# Fitting a nanobody to a helix on a YCII-related protein

The target, a YCII-related domain-containing protein from Cyanophyceae, offers a helical surface where small, greasy side chains sit among charges of both signs, beside a strand and a loop. A binder has to cover the nonpolar parts without stranding a charge or crowding the helix.

Target sequence: MAWFVKLEEGIVTKARFDAVVPEHLAWLAQLERQGHRPVSGYWADRRGCNGDGAGGMLLFWADSWEEADALVRQDPLIRHGCVRWTLHAWTTVFGSPGAH

Starting nanobody: QVQLVESGGGLVQPGGSLRLSCAASGFAFSKYVMSWVRQAPGEGFEWVSSISPGLTVYDGDSAKGRFTTSRDDAKNTLYLQMSNLQPEDTGVYYCATARFPPDHPLTVSWGQGTQVTVSS

Predicted structure:
Amino acid sequence: MAWFVKLEEGIVTKARFDAVVPEHLAWLAQLERQGHRPVSGYWADRRGCNGDGAGGMLLFWADSWEEADALVRQDPLIRHGCVRWTLHAWTTVFGSPGAH
Amino acid sequence: QVQLVESGGGLVQPGGSLRLSCAASGFAFSKYVMSWVRQAPGEGFEWVSSISPGLTVYDGDSAKGRFTTSRDDAKNTLYLQMSNLQPEDTGVYYCATARFPPDHPLTVSWGQGTQVTVSS
């Protein structure tokens, strides 16, 4: 079991990206119900799509790299080609993720 | 207060047609992308289609060739005209919108949904 980080940047127009966001948030809710403890956000400056901004980070808990990879490939933003992305196993040095 | 209220669902035979409506209030409807999303019994959500403020339509795989999405900004209403309906189109159809304010968190709103049932 480990923490994983998906980093992403938008590669489509804002309208195309926004069209997929409701499904993306529904997918995050499913991850939470499955116990993956997702923490998701986007960059406040919104950089990374057409030079305007659209990028973010998802932190989540998974059993293995293989599970983490399979989960993120179900992300609607990835399935519909809205982002480029990377996935990293993440080792905590200080603090605890997902505080309320 | 934002509200999205879907209507027009019902029981229809295979091959039939339905027109769904979504009445929107409490936000500047004409400024945002509006989406249809559906959920079949026991399944996850499936994006159906979206329409931009500039009237560009984005269709998911299920909508292509069968469904027509439109909006009437004067009436704050989103529409989905469905044709050639099949049993696999059965589910709850939701109206949704993602709003990205310049300085604050993303806000996503969903309606309560309208049931579509395609059965003999």

Numbering runs sequentially along each chain, with no antibody scheme. All structures and binding effects here are model predictions, and experiments might disagree. Each candidate is built from, and compared with, the best design so far, called the reference.

## 1. S52R

Ser52, in the binder's CDR2, only grazes the target's Ala15. With arginine there, the candidate is predicted to bind far worse and has no reliable pose. A long, charged side chain may not fit so near the helix.

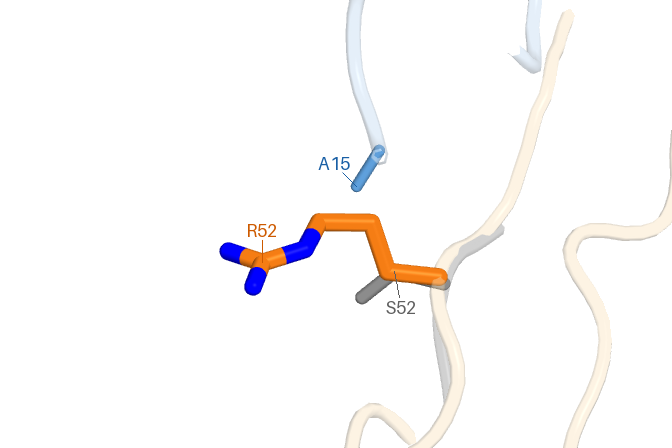
S52R overlaid on the reference pose near target Ala15, with the old side chain gray, the new one orange and target residues blue. These views use one predicted model apiece and draw its polar contacts as dashes; the discussion ignores those that don't recur across predictions.

## 2. F100I

Phe100 in CDR3 lies against the target's Asp18, Val21, Tyr42 and Arg46. The swap to isoleucine gives much worse predicted binding, with no convincing placement. Losing the ring's broad surface may matter in this version of the loop.

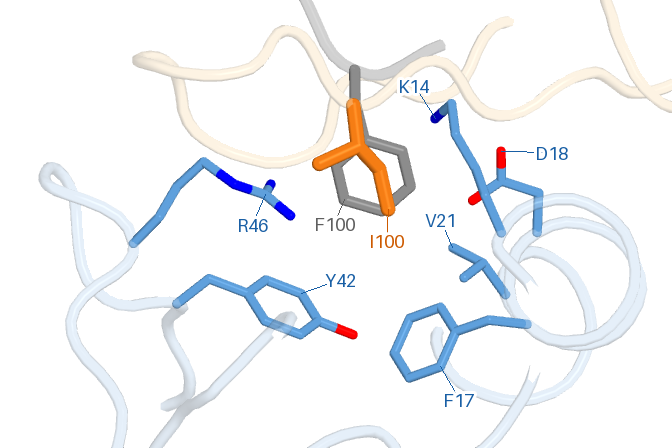
F100I among target Lys14, Phe17, Asp18, Val21, Tyr42 and Arg46.

## 3. Y58F, R99D, D103G, H104K

Tyr58 in CDR2 rests on the target's Ala15 and Arg16. In CDR3, Arg99 and Asp103 have no lasting contacts, and His104 brushes target Tyr42.

This candidate is predicted to bind better and becomes the reference. Phe58 keeps the same partners, so the hydroxyl looks dispensable. The other new residues make no steady contact, and binder Leu106 loses its backbone hydrogen bond to Tyr42. The contacts don't explain the gain, and no single swap can claim it.

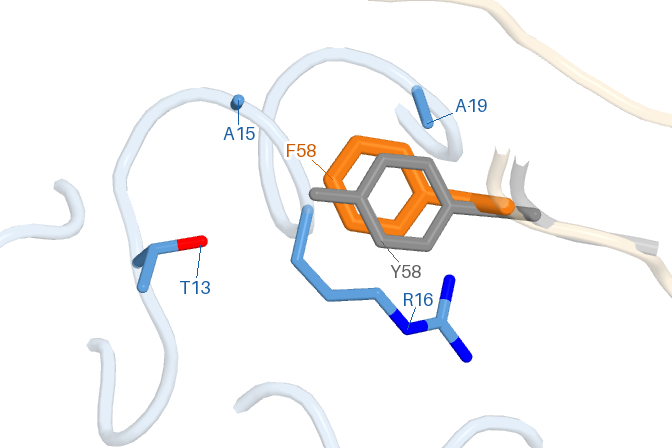
Y58F beside target Thr13, Ala15, Arg16 and Ala19.

## 4. P53D, L55G

Neither Pro53 nor Leu55 in CDR2 touches the target consistently. Predicted binding is worse after the swaps. The new residues make no contact either, but removing a proline and adding a glycine could loosen the loop.

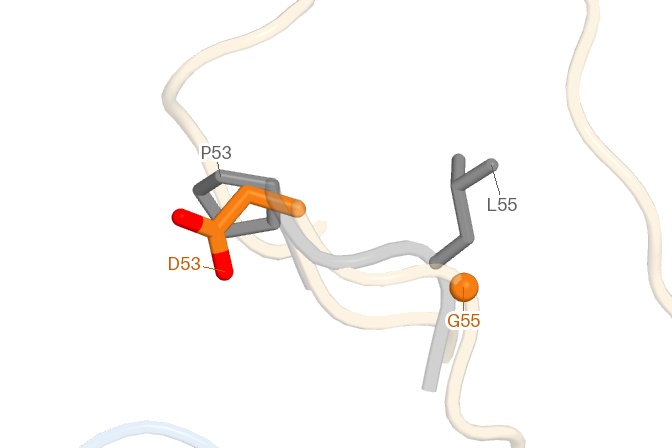
P53D and L55G, with no target residue close enough to draw.

## 5. S50Y, F100Q

The binder's Ser50 sits against target Ala19 and hydrogen-bonds to its backbone, while Phe100 now leans on Tyr42. The pair is predicted to bind far worse, leaving the pose uncertain. Tyrosine may crowd the helix, or polar glutamine may suit the greasy patch poorly.

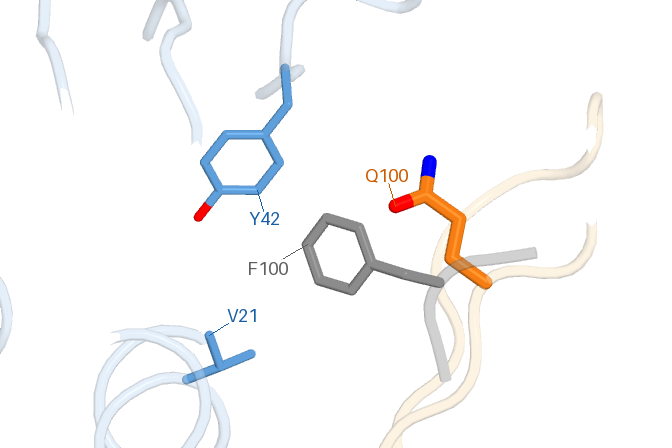
F100Q overlaid on the reference pose near target Val21 and Tyr42.

## 6. G54E, F100I

Gly54 in CDR2 has no steady partner, and Phe100 contacts the target's Tyr42. Together, these swaps are predicted to bind better, and both carry forward.

Glu54 stays off the target. Ile100 nestles against Phe17, Val21 and Tyr42, and its backbone hydrogen-bonds to Lys14. Binder Leu106 regains its bond to Tyr42 but leaves Val21, and binder Val33 leaves Asp18. Since F100I alone fared badly in candidate 2, its effect seems to depend on Glu54, the swaps from candidate 3, or both.

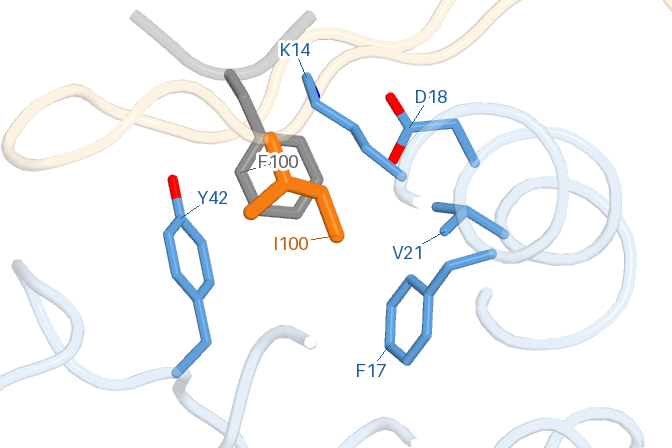
F100I beside target Lys14, Phe17, Asp18, Val21 and Tyr42.

## 7. A96H, A98Y, K104W, L106Q

In CDR3, Ala96 touches the target's Pro22, and Ala98 touches Val21 and Pro22. The backbones of Lys104 and Leu106 bond to target Tyr42, and Leu106 also covers Leu25.

The candidate is predicted to bind much worse and finds no dependable pose. Rings replacing closely packed alanines plausibly cause clashes, though the other swaps may contribute.

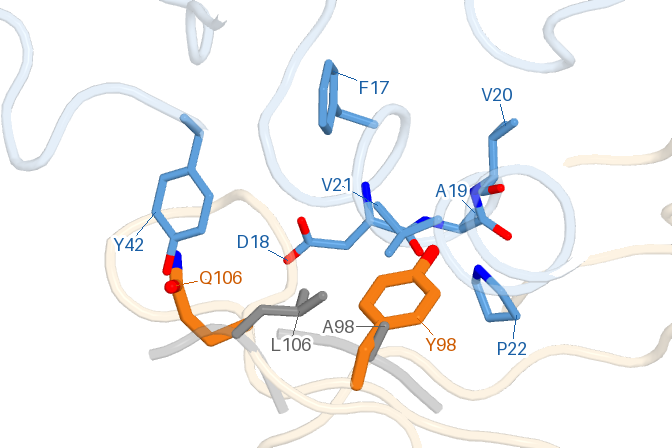
A98Y and L106Q overlaid on the reference pose near target Phe17 through Pro22 and Tyr42.

## 8. S50L, I100H

The binder's Ser50 rests on target Ala19, while Ile100 meets Phe17, Val21 and Tyr42 and bonds to Lys14. Predicted binding is far worse, with no trustworthy complex. Leucine may be too big for position 50, and histidine too polar for position 100.

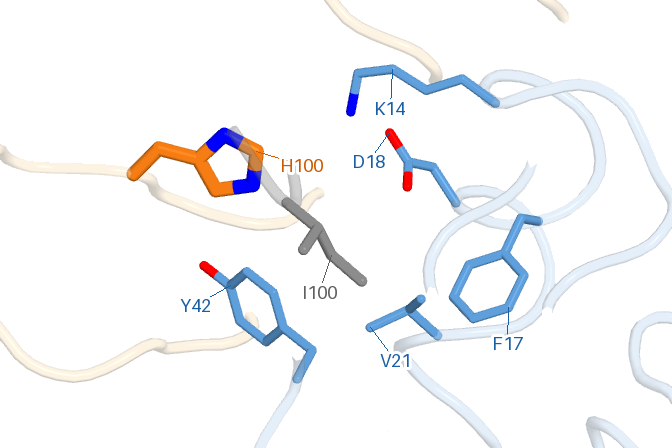
I100H overlaid on the reference pose near target Lys14, Phe17, Asp18, Val21 and Tyr42.

## 9. V33Y, S35Y

In CDR1, Val33 lies on the target's Ala15 and Ala19, and Ser35 hydrogen-bonds to the Ala19 backbone. With tyrosines at both, the nanobody is predicted to bind far worse, and its placement is unclear. Target alanines let a binder approach closely, probably leaving no room for rings.

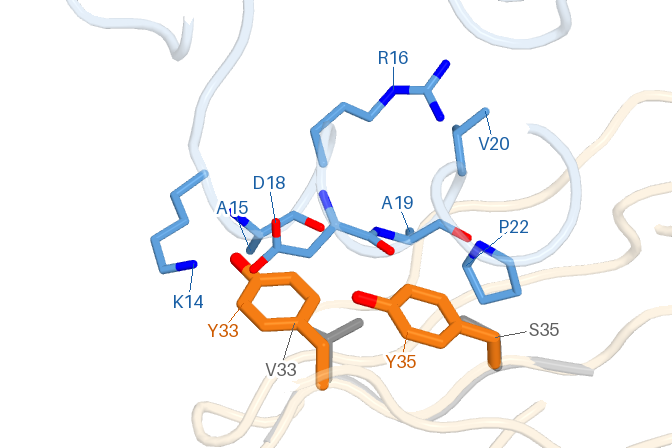
S35Y and V33Y overlaid on the reference pose near target Ala15, Asp18, Ala19 and Pro22.

## 10. T107F

Thr107 in CDR3 has no regular contact with the target. The phenylalanine version is predicted to bind better and takes over as the reference.

Phe107 makes no steady contact itself, but binder Pro102 now meets target Arg46, and framework Trp110 meets Ala26. The benefit is probably indirect, perhaps through how CDR3 settles.

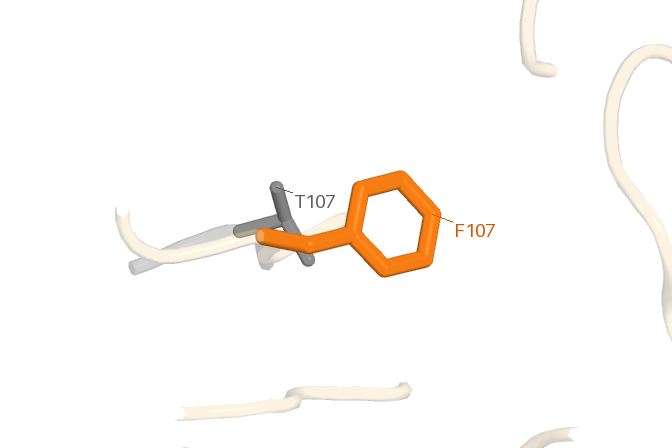
T107F, with no target residue near enough to show.

## 11. D99R

In the current reference, the binder's Asp99 forms a salt bridge with target Lys14, despite lying near the like-charged Asp18. Restoring arginine makes predicted binding worse.

Arg99 finds no stable partner. Binder Ile100 loses its Lys14 bond and its Val21 contact, and Pro102 leaves Arg46, although binder Val33, Leu106 and Val108 gain packing. This lone swap suggests that pairing with Lys14 helps position the loop and outweighs repulsion from Asp18.

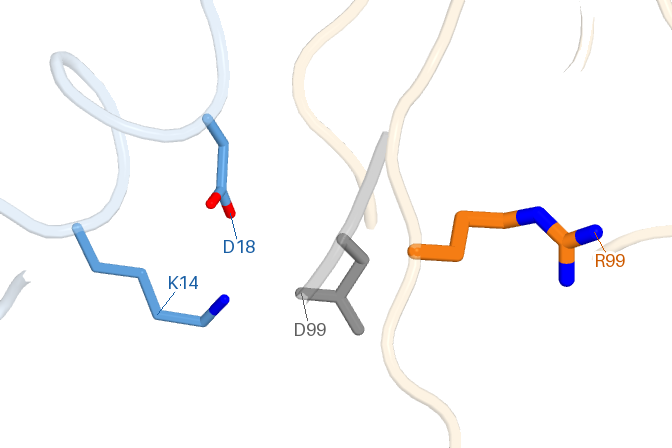
D99R beside target Lys14 and Asp18.

## 12. P53D

The binder's Pro53, still without a steady partner, is now swapped alone. The candidate is predicted to bind about equally well, so the reference stays. Asp53 also makes no contact. That points to L55G, or the combination, as the trouble in candidate 4, although the background has since changed.

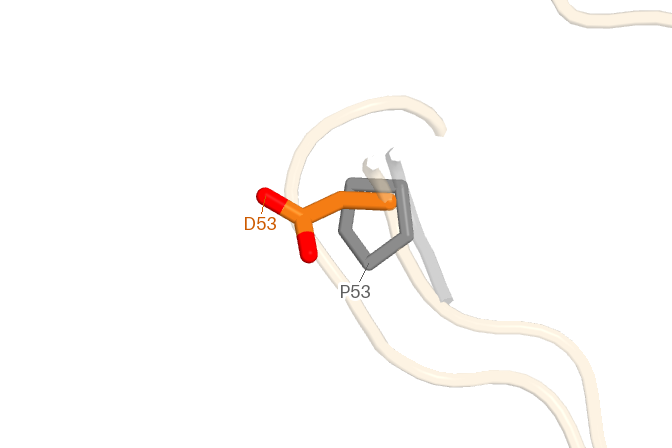
P53D, with no target residue within drawing range.

## 13. V108I

Val108 in CDR3 touches the target's Leu25. Isoleucine leaves predicted binding essentially unchanged and is not kept. It reaches Pro22 as well as Leu25, so there seems to be room for an extra carbon but little reward.

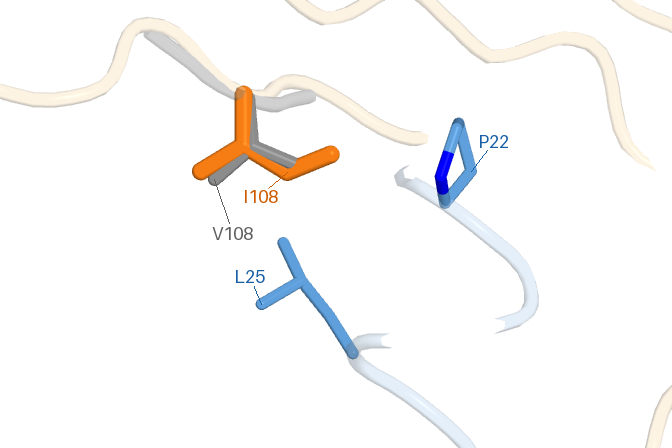
V108I next to target Pro22 and Leu25.

## 14. S50V, F58R, D99V, I100Y

The binder's Ser50 touches target Ala19, Phe58 covers Ala15 and Arg16, and Asp99 pairs with Lys14. Ile100 bonds to Lys14 and sits among Phe17, Val21, Tyr42 and Ala54.

The result is much worse predicted binding and no settled pose. Arg58 would bring a positive charge toward Arg16, and Val99 cannot form the salt bridge, but crowding at 50 or 100 could also be responsible.

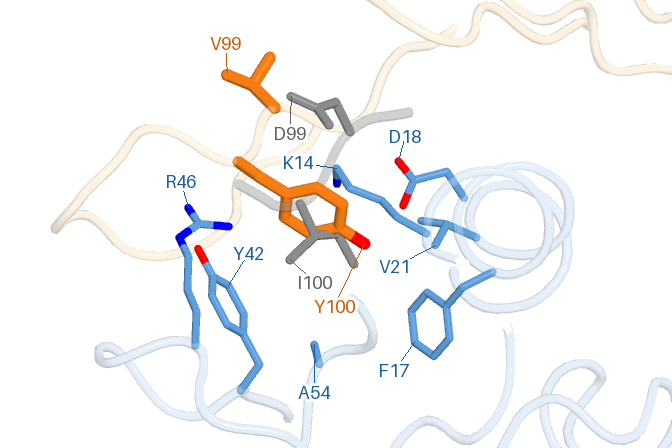
I100Y and D99V among target Lys14, Phe17, Asp18, Val21, Tyr42, Arg46 and Ala54.

## 15. S35F, T97Q, D99N, G103L

The binder's Ser35 bonds to the backbone of target Ala19, Thr97 skims Pro22, and Asp99 pairs with Lys14. Gly103 makes a backbone-to-backbone hydrogen bond with target Ala44.

This combination is predicted to bind far worse, without a credible pose. Phe35 trades a hydroxyl for bulk, Asn99 drops the charge, and Leu103 may restrict a backbone shape that glycine allows. Their effects can't be separated.

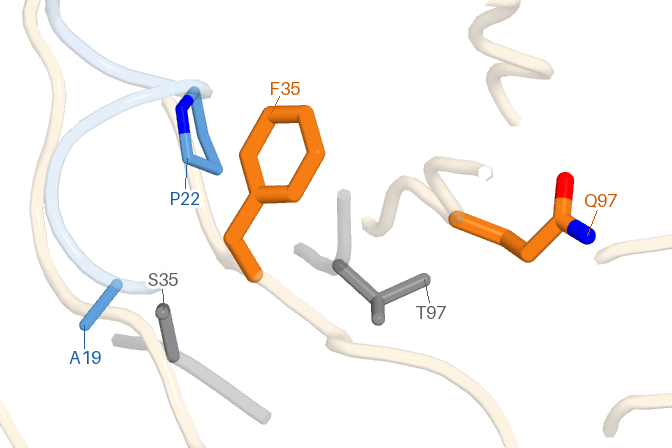
S35F and T97Q near target Ala19 and Pro22.

## 16. D99K, F107T

The binder's Asp99 pairs with target Lys14, while Phe107 has no steady contact. The candidate is predicted to bind worse.

Neither new residue engages the target. Binder Ile100 and Gly103 lose their backbone bonds, and Ala98 leaves Pro22. Ser50 regains its Ala19 bond, and Val33 and Val108 add packing, apparently too little to compensate. Both swaps undo features favored earlier, so both may contribute.

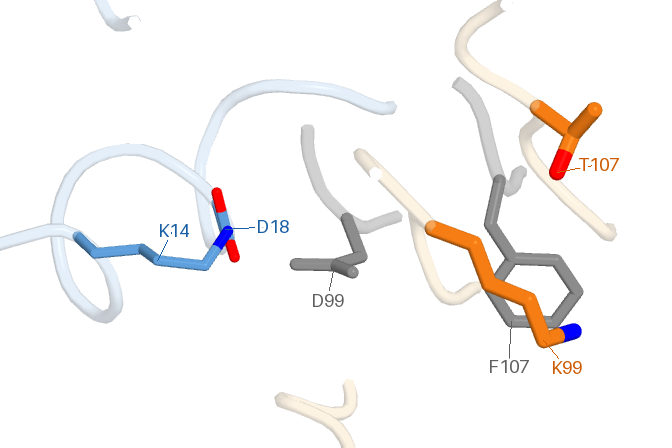
D99K and F107T, with target Lys14 and Asp18.

## 17. F58P, A98S

The binder's Phe58 lies across target Ala15 and Arg16, and Ala98 against Val21 and Pro22. Predicted binding becomes far worse, and no clear pose emerges. Proline removes the aromatic face and may distort the backbone, while serine puts a hydroxyl against nonpolar surface.

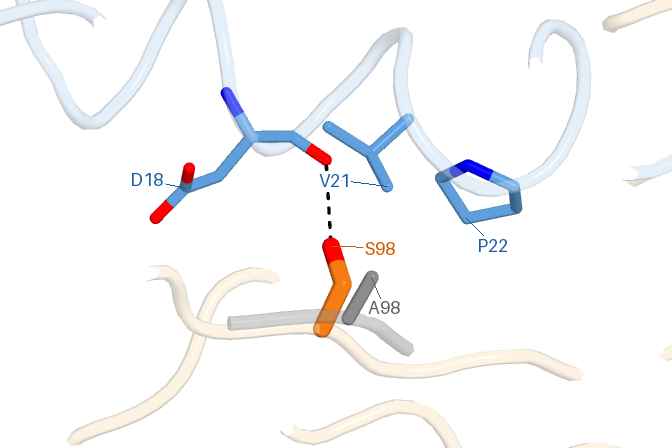
A98S near target Asp18, Val21 and Pro22.

## What this target wants

The best design is candidate 10, carrying G54E, Y58F, R99D, F100I, D103G, H104K and T107F. It is predicted to bind far better than the starting nanobody, with moderate confidence in the modelled interface.

Final nanobody: QVQLVESGGGLVQPGGSLRLSCAASGFAFSKYVMSWVRQAPGEGFEWVSSISPELTVFDGDSAKGRFTTSRDDAKNTLYLQMSNLQPEDTGVYYCATADIPPGKPLFVSWGQGTQVTVSS

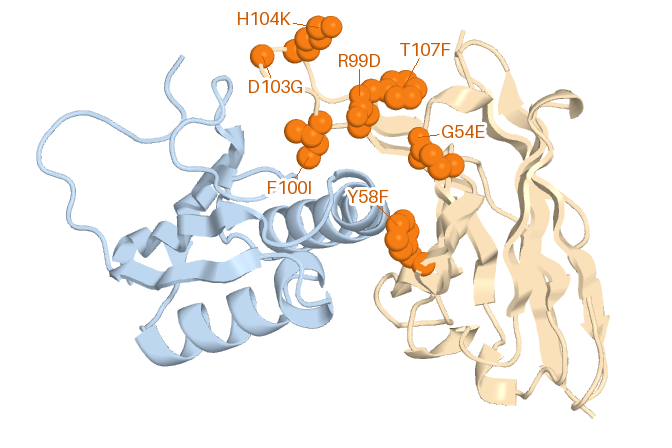
The final complex, with the target pale blue, the binder pale orange and changed side chains as orange spheres.

The predictions favor small binder residues against the helix: Val33, Ser35 and Ser50 around target Ala19, and Ala96 and Ala98 against Pro22. Larger nonpolar residues surround them. Phe58 covers target Ala15 and Arg16, and Leu106 and valine or isoleucine at 108 cover Leu25. Framework Phe45, Trp47 and Trp110, never varied here, extend the contact along the helix.

In CDR3, the predictions favor an acid at 99 facing target Lys14. With the accompanying swaps, isoleucine at 100 suits the patch around target Phe17, Val21 and Tyr42, while Pro102 and Gly103 meet the target loop at Arg46 and Ala44. Phenylalanine at 107 appears to help indirectly.

They disfavor a positive charge at 99, arginine at 52 and, on evidence from combined swaps only, extra bulk at the small positions or polar replacements at 98 and 100.